User: The target is a DUF995 domain-containing protein from unclassified Hydrogenophilales.

Target sequence: MKRLIMFCLLAISGSAWAASPLTTDQVKALIAGNSAAGFADALGKNYTAYYSPDGRLIQLLEGKPRRVGTWKITEDAQFCTKFPSESERCTKVVPAENGEYQRVKDDGMVTNTWKKFTKGNAYKY

Starting minibinder: MSEDFELTPEELENARNFVEALKEKRPELYEKVIKYVGGDEKKAEEFALAFTQDEPEDHEKGFELLEKRIEEQQ

Computed backbone of the complex, before any changes:
């Protein structure tokens, strides 16, 4: 009877569902001075962005004019963005499949998926 | 690059009003922003405009958020 083997397999698979959020240093290494291609999950739209080393954020959302905002990373590893006339939005950054990363709110909602990072200001912002 | 983004007429007006109010009412804070971004006034204005408020009575809230942000990044 192989009941013990099946029991161990179920226990192992049930204990490893959540990926750990990136640390402050890891988020900084990922985004500071780099460009990203991503998907705004809440809007269903693709975007590109540049995250300057001095904390400016230039974003081109599909079908919308470019906008300028700011970014920061908190001591507790939240990535925060601020655009004109909007509230600051802070999230953890979590690794996803295929080398992607997700911005995830405290309630588990994914707001953005970063699909690709490119060194420097790749989109000539 | 100086025209790297497009804002609606209303957004441009609100952003212009906020940045001008910052320069007038909190010139010491505006100077801190310039130093923070490396001395480039255009970059300082771009950084500061992210803290624009729709209403003039909320400008002080925007200045406080901007100041807190600069101090946090020191």
């Amino acid at each position: 009877m192989k009941r013990l083997i099946m029991f161990c397999l179920l226990a192992i698979s049930g204990s490893a569902w959540a990926a750990s959020p990136l640390t402050t240093d890891q988020v900084k290494a990922l985004i500071a001075g780099n460009s990203a291609a991503g998907f705004a999950d809440a809007l269903g739209k693709n975007y590109t962005a540049y995250y300057s080393p001095d904390g400016r954020l230039i974003q081109l959302l599909e079908g919308k004019p470019r906008r300028v905002g700011t970014w920061k990373i908190t001591e507790d590893a939240q990535f925060c963005t601020k655009f004109p006339s909007e509230s600051e939005r802070c999230t953890k950054v979590v690794p996803a499949e295929n080398g992607e990363y997700q911005r995830v709110k405290d309630d588990g909602m994914v707001t953005n998926t970063w699909k690709k990072f490119t060194k420097g200001n790749a989109y000539k912002y | 690059m100086s025209e790297d983004f497009e804002l609606t007429p209303e957004e441009l007006e609100n952003a212009r009003n906020f940045v001008e109010a910052l320069k007038e009412k909190r010139p010491e804070l505006y100077e801190k922003v310039i130093k923070y971004v490396g001395g480039d006034e255009k970059k300082a204005e771009e950084f500061a405009l992210a803290f624009t408020q729709d209403e003039p009575e909320d400008h002080e809230k925007g200045f406080e958020l901007l100041e807190k942000r600069i101090e946090e990044q020191q």

Advisor: All structures and binding effects here are model predictions, so experiments could show something different.

User: What happens when the binder gets tyrosine 36 to lysine in its second helix and arginine 69 to phenylalanine in its fourth?

Advisor: The starting design has no reliable pose, so neither old residue has contacts to report. Predicted binding is stronger, and this variant becomes the baseline, the best design so far, on which further substitutions are made. Phe69 lies against the target's Thr70, Trp71, Lys72, Lys82 and Glu88, with a backbone hydrogen bond to Lys72, while Lys36 only grazes the target's Asp54. A ring may suit this lysine-flanked patch better than a positive arginine, though the two substitutions share the credit.

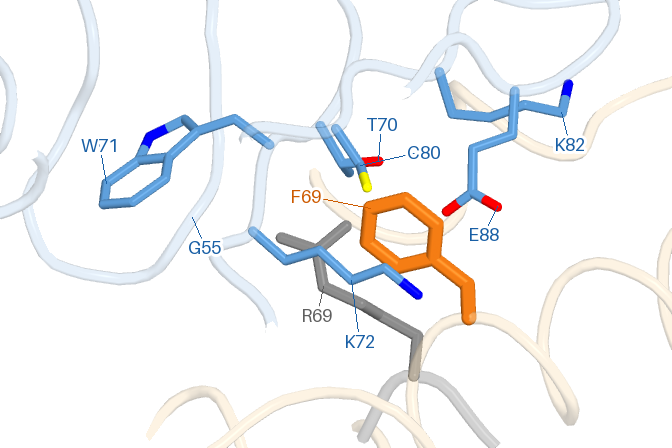
Arginine 69 to phenylalanine near the target's Thr70, Trp71, Lys72 and Lys82, with the old side chain gray, the new one orange and target residues blue. In every panel, a dashed line is a polar contact in that particular model; the discussion ignores those that don't recur across predictions.

User: In the binder's loops, Glu3 makes a backbone hydrogen bond to the target's Tyr50, and Thr52 pairs backbones with the target's Ser85. What about glutamate 3 to glutamine with threonine 52 to valine?

Advisor: The modelled interface deteriorates, so the baseline stays. Gln3 has no lasting contact, and Val52 just brushes the target's Pro84. The pose moves, taking the binder's Leu7 off the target's Val68 and its Lys43 off the target's Arg56. Either substitution could be responsible.

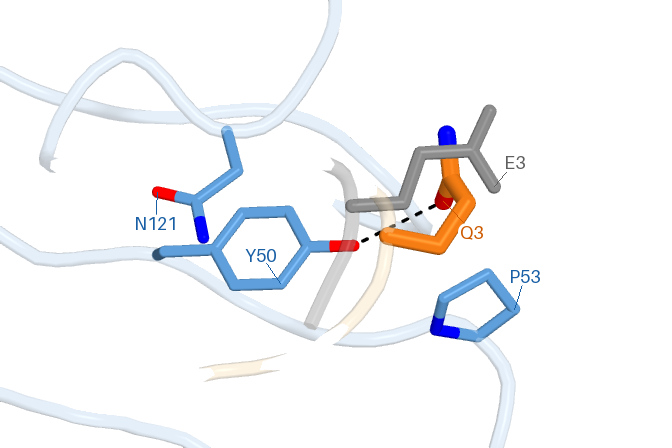
Glutamate 3 to glutamine, with the target's Tyr50, Pro53 and Asn121.

User: The binder's Glu11, in the first helix, forms a salt bridge with the target's Arg66, and its Phe69 covers the patch around the target's Trp71. How do glutamate 11 to alanine and phenylalanine 69 to leucine fare?

Advisor: Predicted binding is much weaker, and no dependable pose remains. Alanine cannot form the salt bridge and leucine lacks the broad ring, so both losses may contribute.

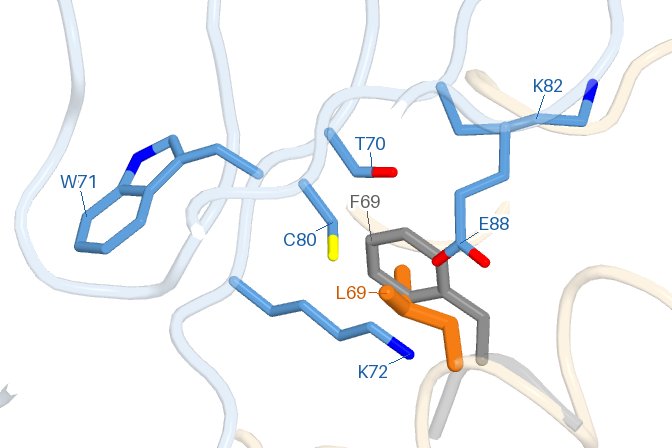
Phenylalanine 69 to leucine, overlaid on the earlier pose, with the target's Thr70, Trp71, Lys72 and Lys82.

User: Gln73, in the binder's tail, rests on the target's Lys72. What does glutamine 73 to phenylalanine do?

Advisor: This variant is far inferior by the score and cannot be placed with confidence. A rigid, nonpolar ring may fit this charged edge less well than a flexible amide.

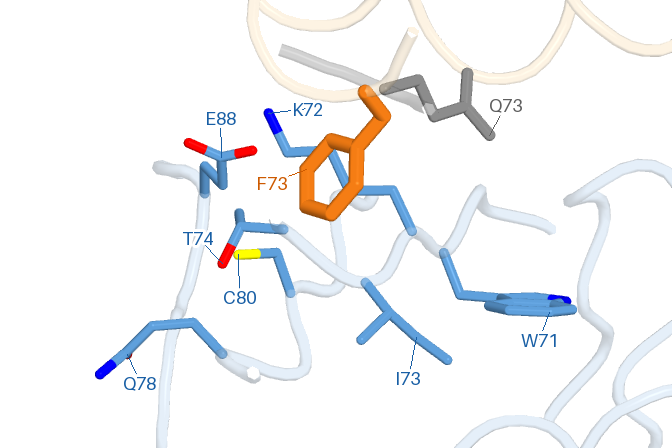
Glutamine 73 to phenylalanine, overlaid on the earlier pose, with the target's Lys72, Ile73 and Thr74.

User: Phe47, in the binder's third helix, sits against the target's Arg56 and Thr70. And phenylalanine 47 to leucine?

Advisor: The modelled interface deteriorates sharply, leaving the pose uncertain. Leucine is also hydrophobic, so the ring's size and flat shape probably matter beside the arginine.

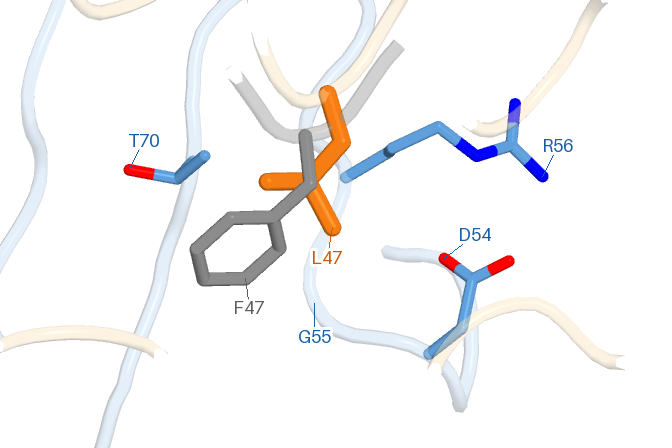
Phenylalanine 47 to leucine, with the target's Gly55, Arg56 and Thr70.

User: Its neighbor Glu46 both leans on the target's Arg56 and forms a salt bridge with it. What comes of glutamate 46 to isoleucine?

Advisor: Much weaker predicted binding, with no settled pose. Isoleucine cannot balance the arginine's charge, which is a likely reason.

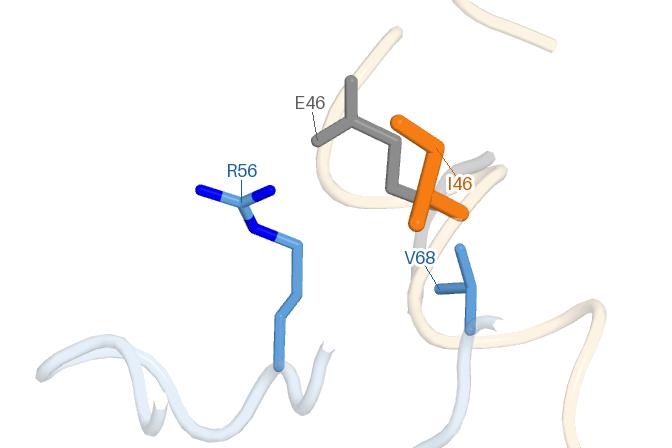
Glutamate 46 to isoleucine, with the target's Arg56 and Val68.

User: The binder's Ala50, in the third helix, nestles against the target's Gly69, Thr70 and Lys82, with a backbone hydrogen bond to Lys82. Its Glu72, in the fourth, touches and salt-bridges the target's Lys72, near the target's like-charged Glu88. What about alanine 50 to leucine with glutamate 72 to aspartate?

Advisor: By the score the pair is far inferior, and the binder has no reliable placement. Leucine may be too large for alanine's snug site, but its effect cannot be separated from that of the shorter acid.

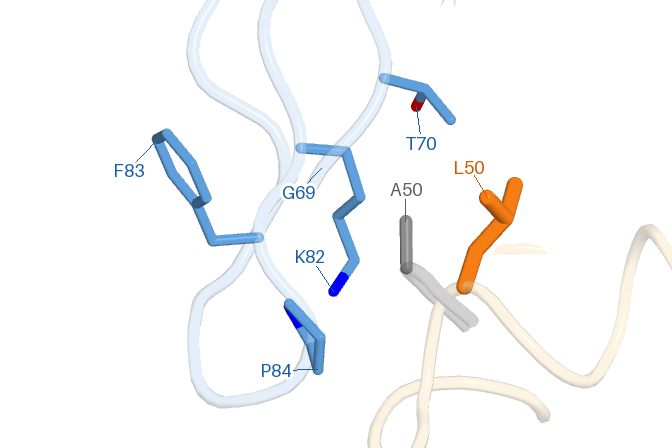
Alanine 50 to leucine, with the target's Gly69, Thr70 and Lys82.

User: What if only that partner of the target's Lys72 changes, as glutamate 72 to tyrosine?

Advisor: Predicted binding becomes much weaker, and the pose is in doubt. Tyrosine removes a charge and adds a large ring, and that bulk may be hard to accommodate here.

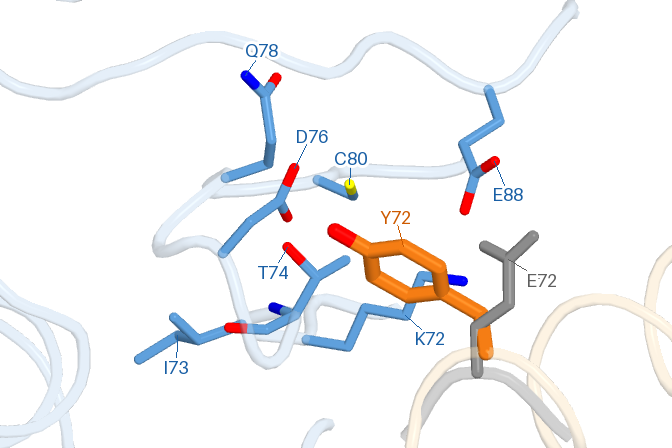
Glutamate 72 to tyrosine, overlaid on the earlier pose, with the target's Lys72, Thr74 and Glu88.

User: The binder's Asp54, in the loop after the third helix, hydrogen-bonds to the target's Ser85. How does aspartate 54 to glutamate do?

Advisor: The modelled interface improves, and this becomes the baseline, keeping Lys36 and Phe69. Glu54 only skims the target's Ser85, and the binder's Thr52 loses its backbone bond to that serine. The contacts do not explain the gain, but they suggest both bonds are dispensable.

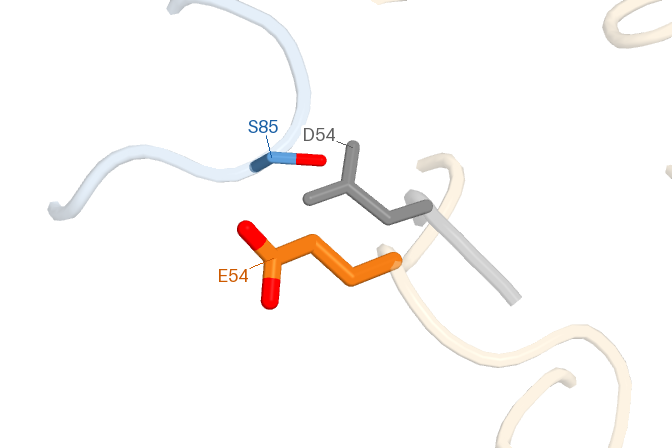
Aspartate 54 to glutamate, with the target's Ser85.

User: On this baseline, the binder's Gln73 still rests on the target's Lys72. What does glutamine 73 to phenylalanine do here?

Advisor: It is again far inferior by the score, without a trustworthy pose. The repeat supports the idea that a ring suits this position poorly.

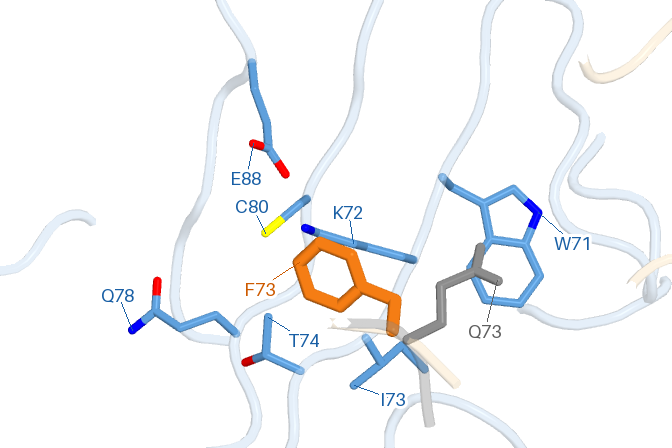
Glutamine 73 to phenylalanine, overlaid on the earlier pose, with the target's Trp71, Lys72 and Ile73.

User: Glu45, in the binder's third helix, has no regular contact with the target. What about glutamate 45 to tyrosine?

Advisor: Predicted binding is much weaker. Tyr45 makes no lasting contact either, yet the binder repositions. Its Phe5, Leu7 and Val37 leave the target's Arg56, Val68 and Asp54, respectively, while its Leu65 reaches the target's Lys82. The effect appears indirect, and its cause is unclear.

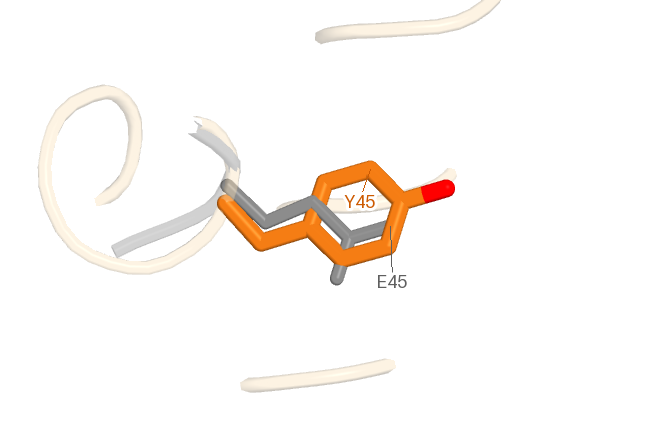
Glutamate 45 to tyrosine, with the old binder overlaid on the new pose and no target residue near enough to draw.

User: The binder's Phe47 now touches the target's Gly55, Arg56 and Thr70, and Leu49 on the same helix touches the target's Val68 and Pro84. What follows from phenylalanine 47 to leucine with leucine 49 to tyrosine?

Advisor: The modelled interface deteriorates greatly. Leu47 keeps the target's Arg56 and Thr70 but misses Gly55, and Tyr49 hardly reaches the target's Pro84. In the altered pose, the binder's Phe5 comes away from the target's Tyr50, Arg56 and Leu57. Poorer packing at either substituted position could lie behind this.

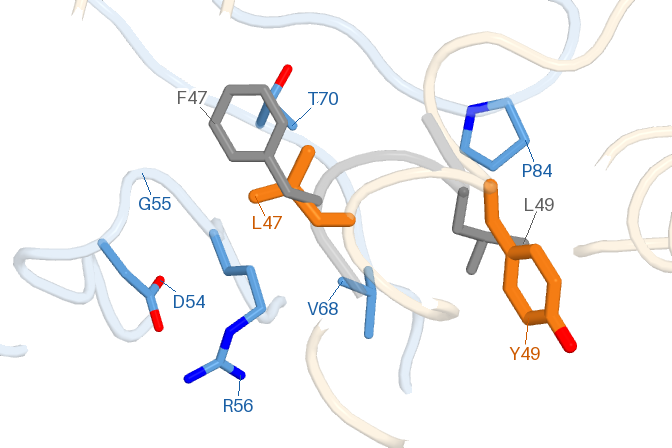
Phenylalanine 47 to leucine and leucine 49 to tyrosine, with the target's Gly55, Arg56, Val68, Thr70 and Pro84.

User: And phenylalanine 47 to leucine alone, starting from those same contacts?

Advisor: That too is far inferior by the score. Leu47 again misses the target's Gly55, the pose changes, and the binder's Phe5 loses the same partners. A new salt bridge from the binder's Glu46 to the target's Arg66 does not compensate. The ring at 47 probably helps hold the binder where Phe5 can pack.

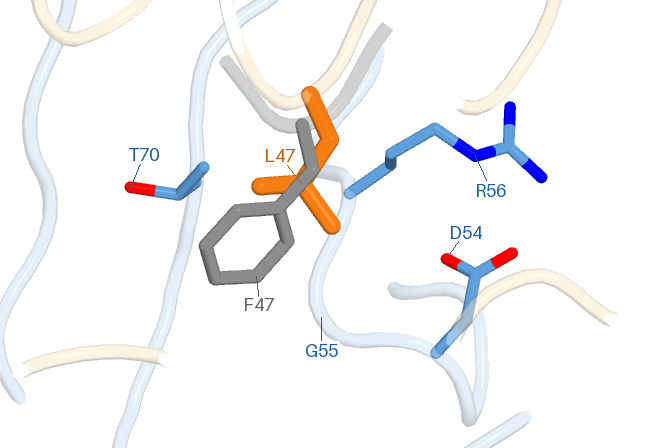
Phenylalanine 47 to leucine, with the target's Asp54, Gly55, Arg56 and Thr70.

User: The binder's Glu72 still forms its salt bridge with the target's Lys72. What does glutamate 72 to proline do?

Advisor: Predicted binding is about unchanged, and the baseline keeps Glu72. Pro72 holds no contact, and the binder's Gln73 also leaves the target's Lys72. Elsewhere, the binder's Asp4 gains a salt bridge to the target's Arg56 and its Glu3 a hydrogen bond to the backbone of the target's Asn121, which may offset the loss. The bridge at 72 seems optional, so tyrosine's trouble was more likely its bulk.

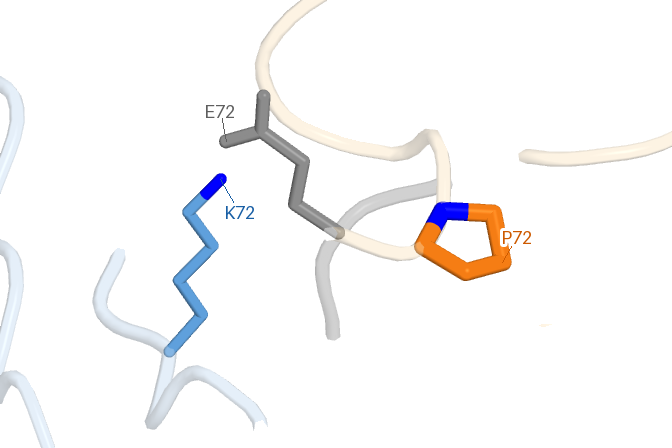
Glutamate 72 to proline, with the target's Lys72.

User: The binder's Glu11 remains paired with the target's Arg66. How about glutamate 11 to tyrosine?

Advisor: The modelled interface deteriorates severely, and no clear pose emerges. Both variants that remove this acid fare poorly, suggesting that the salt bridge helps anchor the first helix.

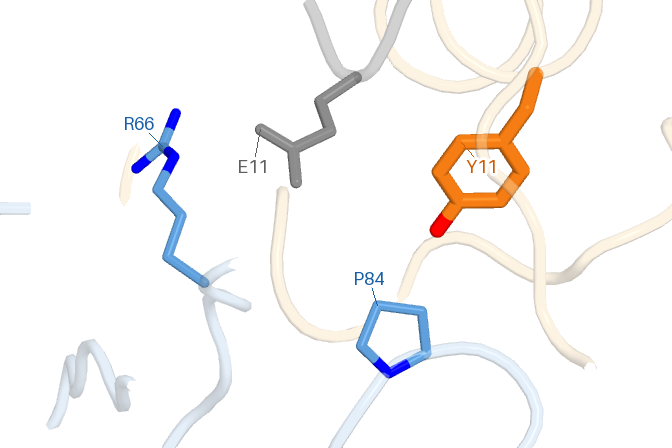
Glutamate 11 to tyrosine, overlaid on the earlier pose, with the target's Arg66 and Pro84.

User: Where the binder's Phe47 meets the target's Gly55, Arg56 and Thr70, what happens with phenylalanine 47 to isoleucine?

Advisor: Predicted binding is far weaker, and the placement is unreliable. Like leucine, isoleucine presumably cannot reproduce the ring's broad face.

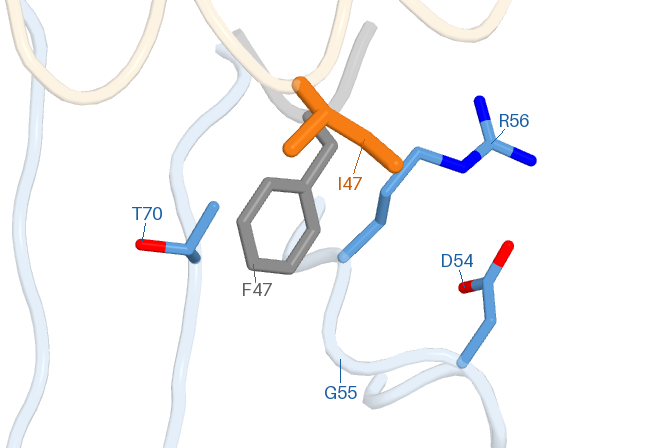
Phenylalanine 47 to isoleucine, with the target's Gly55, Arg56 and Thr70.

User: Val37, in the binder's second helix, presses against the target's Asp54. And valine 37 to alanine?

Advisor: The variant is greatly inferior by the score and has no convincing pose. Trimming the valine may remove that contact or loosen the binder's own helix packing.

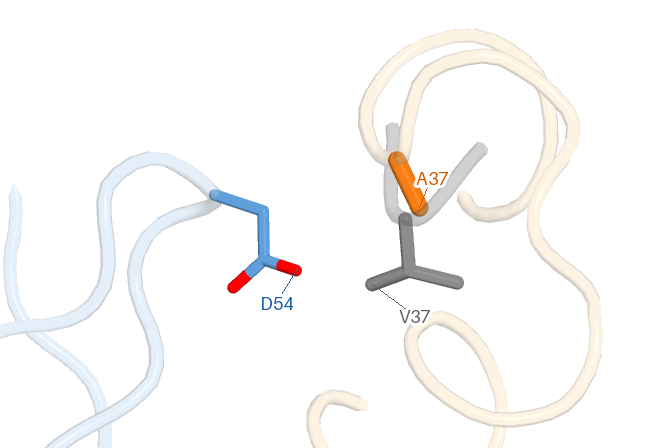
Valine 37 to alanine, with the target's Asp54.

User: Met1, at the binder's flexible N-terminus, has no persistent target contact. What does methionine 1 to serine do?

Advisor: Predicted binding is much stronger, making this the baseline. Ser1 has no persistent contact either, but the binder's Glu3 gains a hydrogen bond to the target's Tyr50 and a backbone hydrogen bond to the target's Arg56, and the binder's Glu46 settles against that arginine. A small polar residue may let the terminal segment lie better on the target.

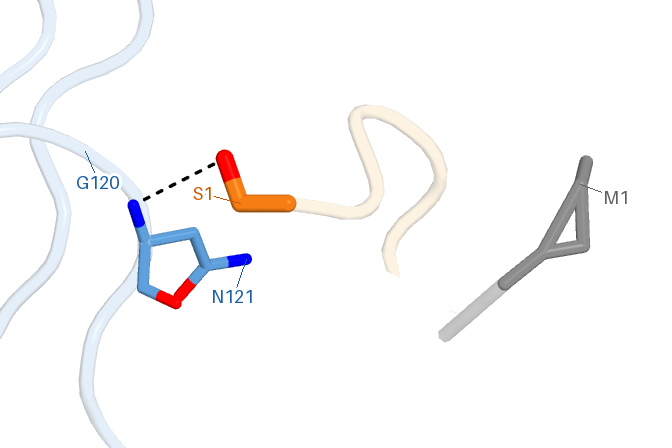
Methionine 1 to serine, with the old binder overlaid on the new pose, near the target's Gly120 and Asn121.

User: Which design is best overall?

Advisor: This last variant, carrying Ser1, Lys36, Glu54 and Phe69. It is far superior to the start by the score, and its interface is predicted with confidence.

Final sequence: SSEDFELTPEELENARNFVEALKEKRPELYEKVIKKVGGDEKKAEEFALAFTQEEPEDHEKGFELLEKFIEEQQ

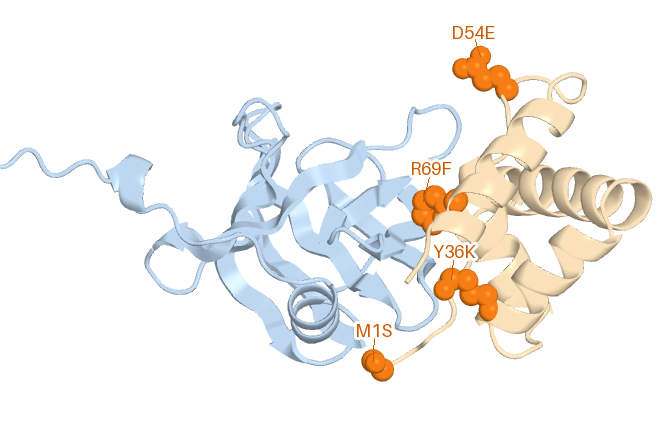
The whole final complex, with the target pale blue, the binder pale orange and side chains that differ from the start as orange spheres.

User: What does this target want from a binder?

Advisor: The predictions favor aromatic rings along the target's strands. The binder's Phe47, over the target's Gly55, Arg56 and Thr70, has the clearest support. Its Phe69, beside the target's Trp71, Lys72 and Lys82, also looks important, though it never changes alone. Its Phe5 spans the target's Tyr50, Arg56, Leu57, Ile58 and Val68, and loses some of that packing in several poorer variants.

They also favor acids facing the target's arginines: the binder's Glu11 at Arg66, and its Glu46 and Glu3 at Arg56. Elsewhere on the binder, they favor a small polar residue at position 1, valine at 37 and glutamate at 54. Leu49 and a small Ala50 seem worth keeping, although that evidence comes from paired substitutions.

On the binder, the predictions argue against leucine or isoleucine at 47, uncharged replacements at 11 or 46, alanine at 37, and the bulky rings tried at 45, 72 and 73.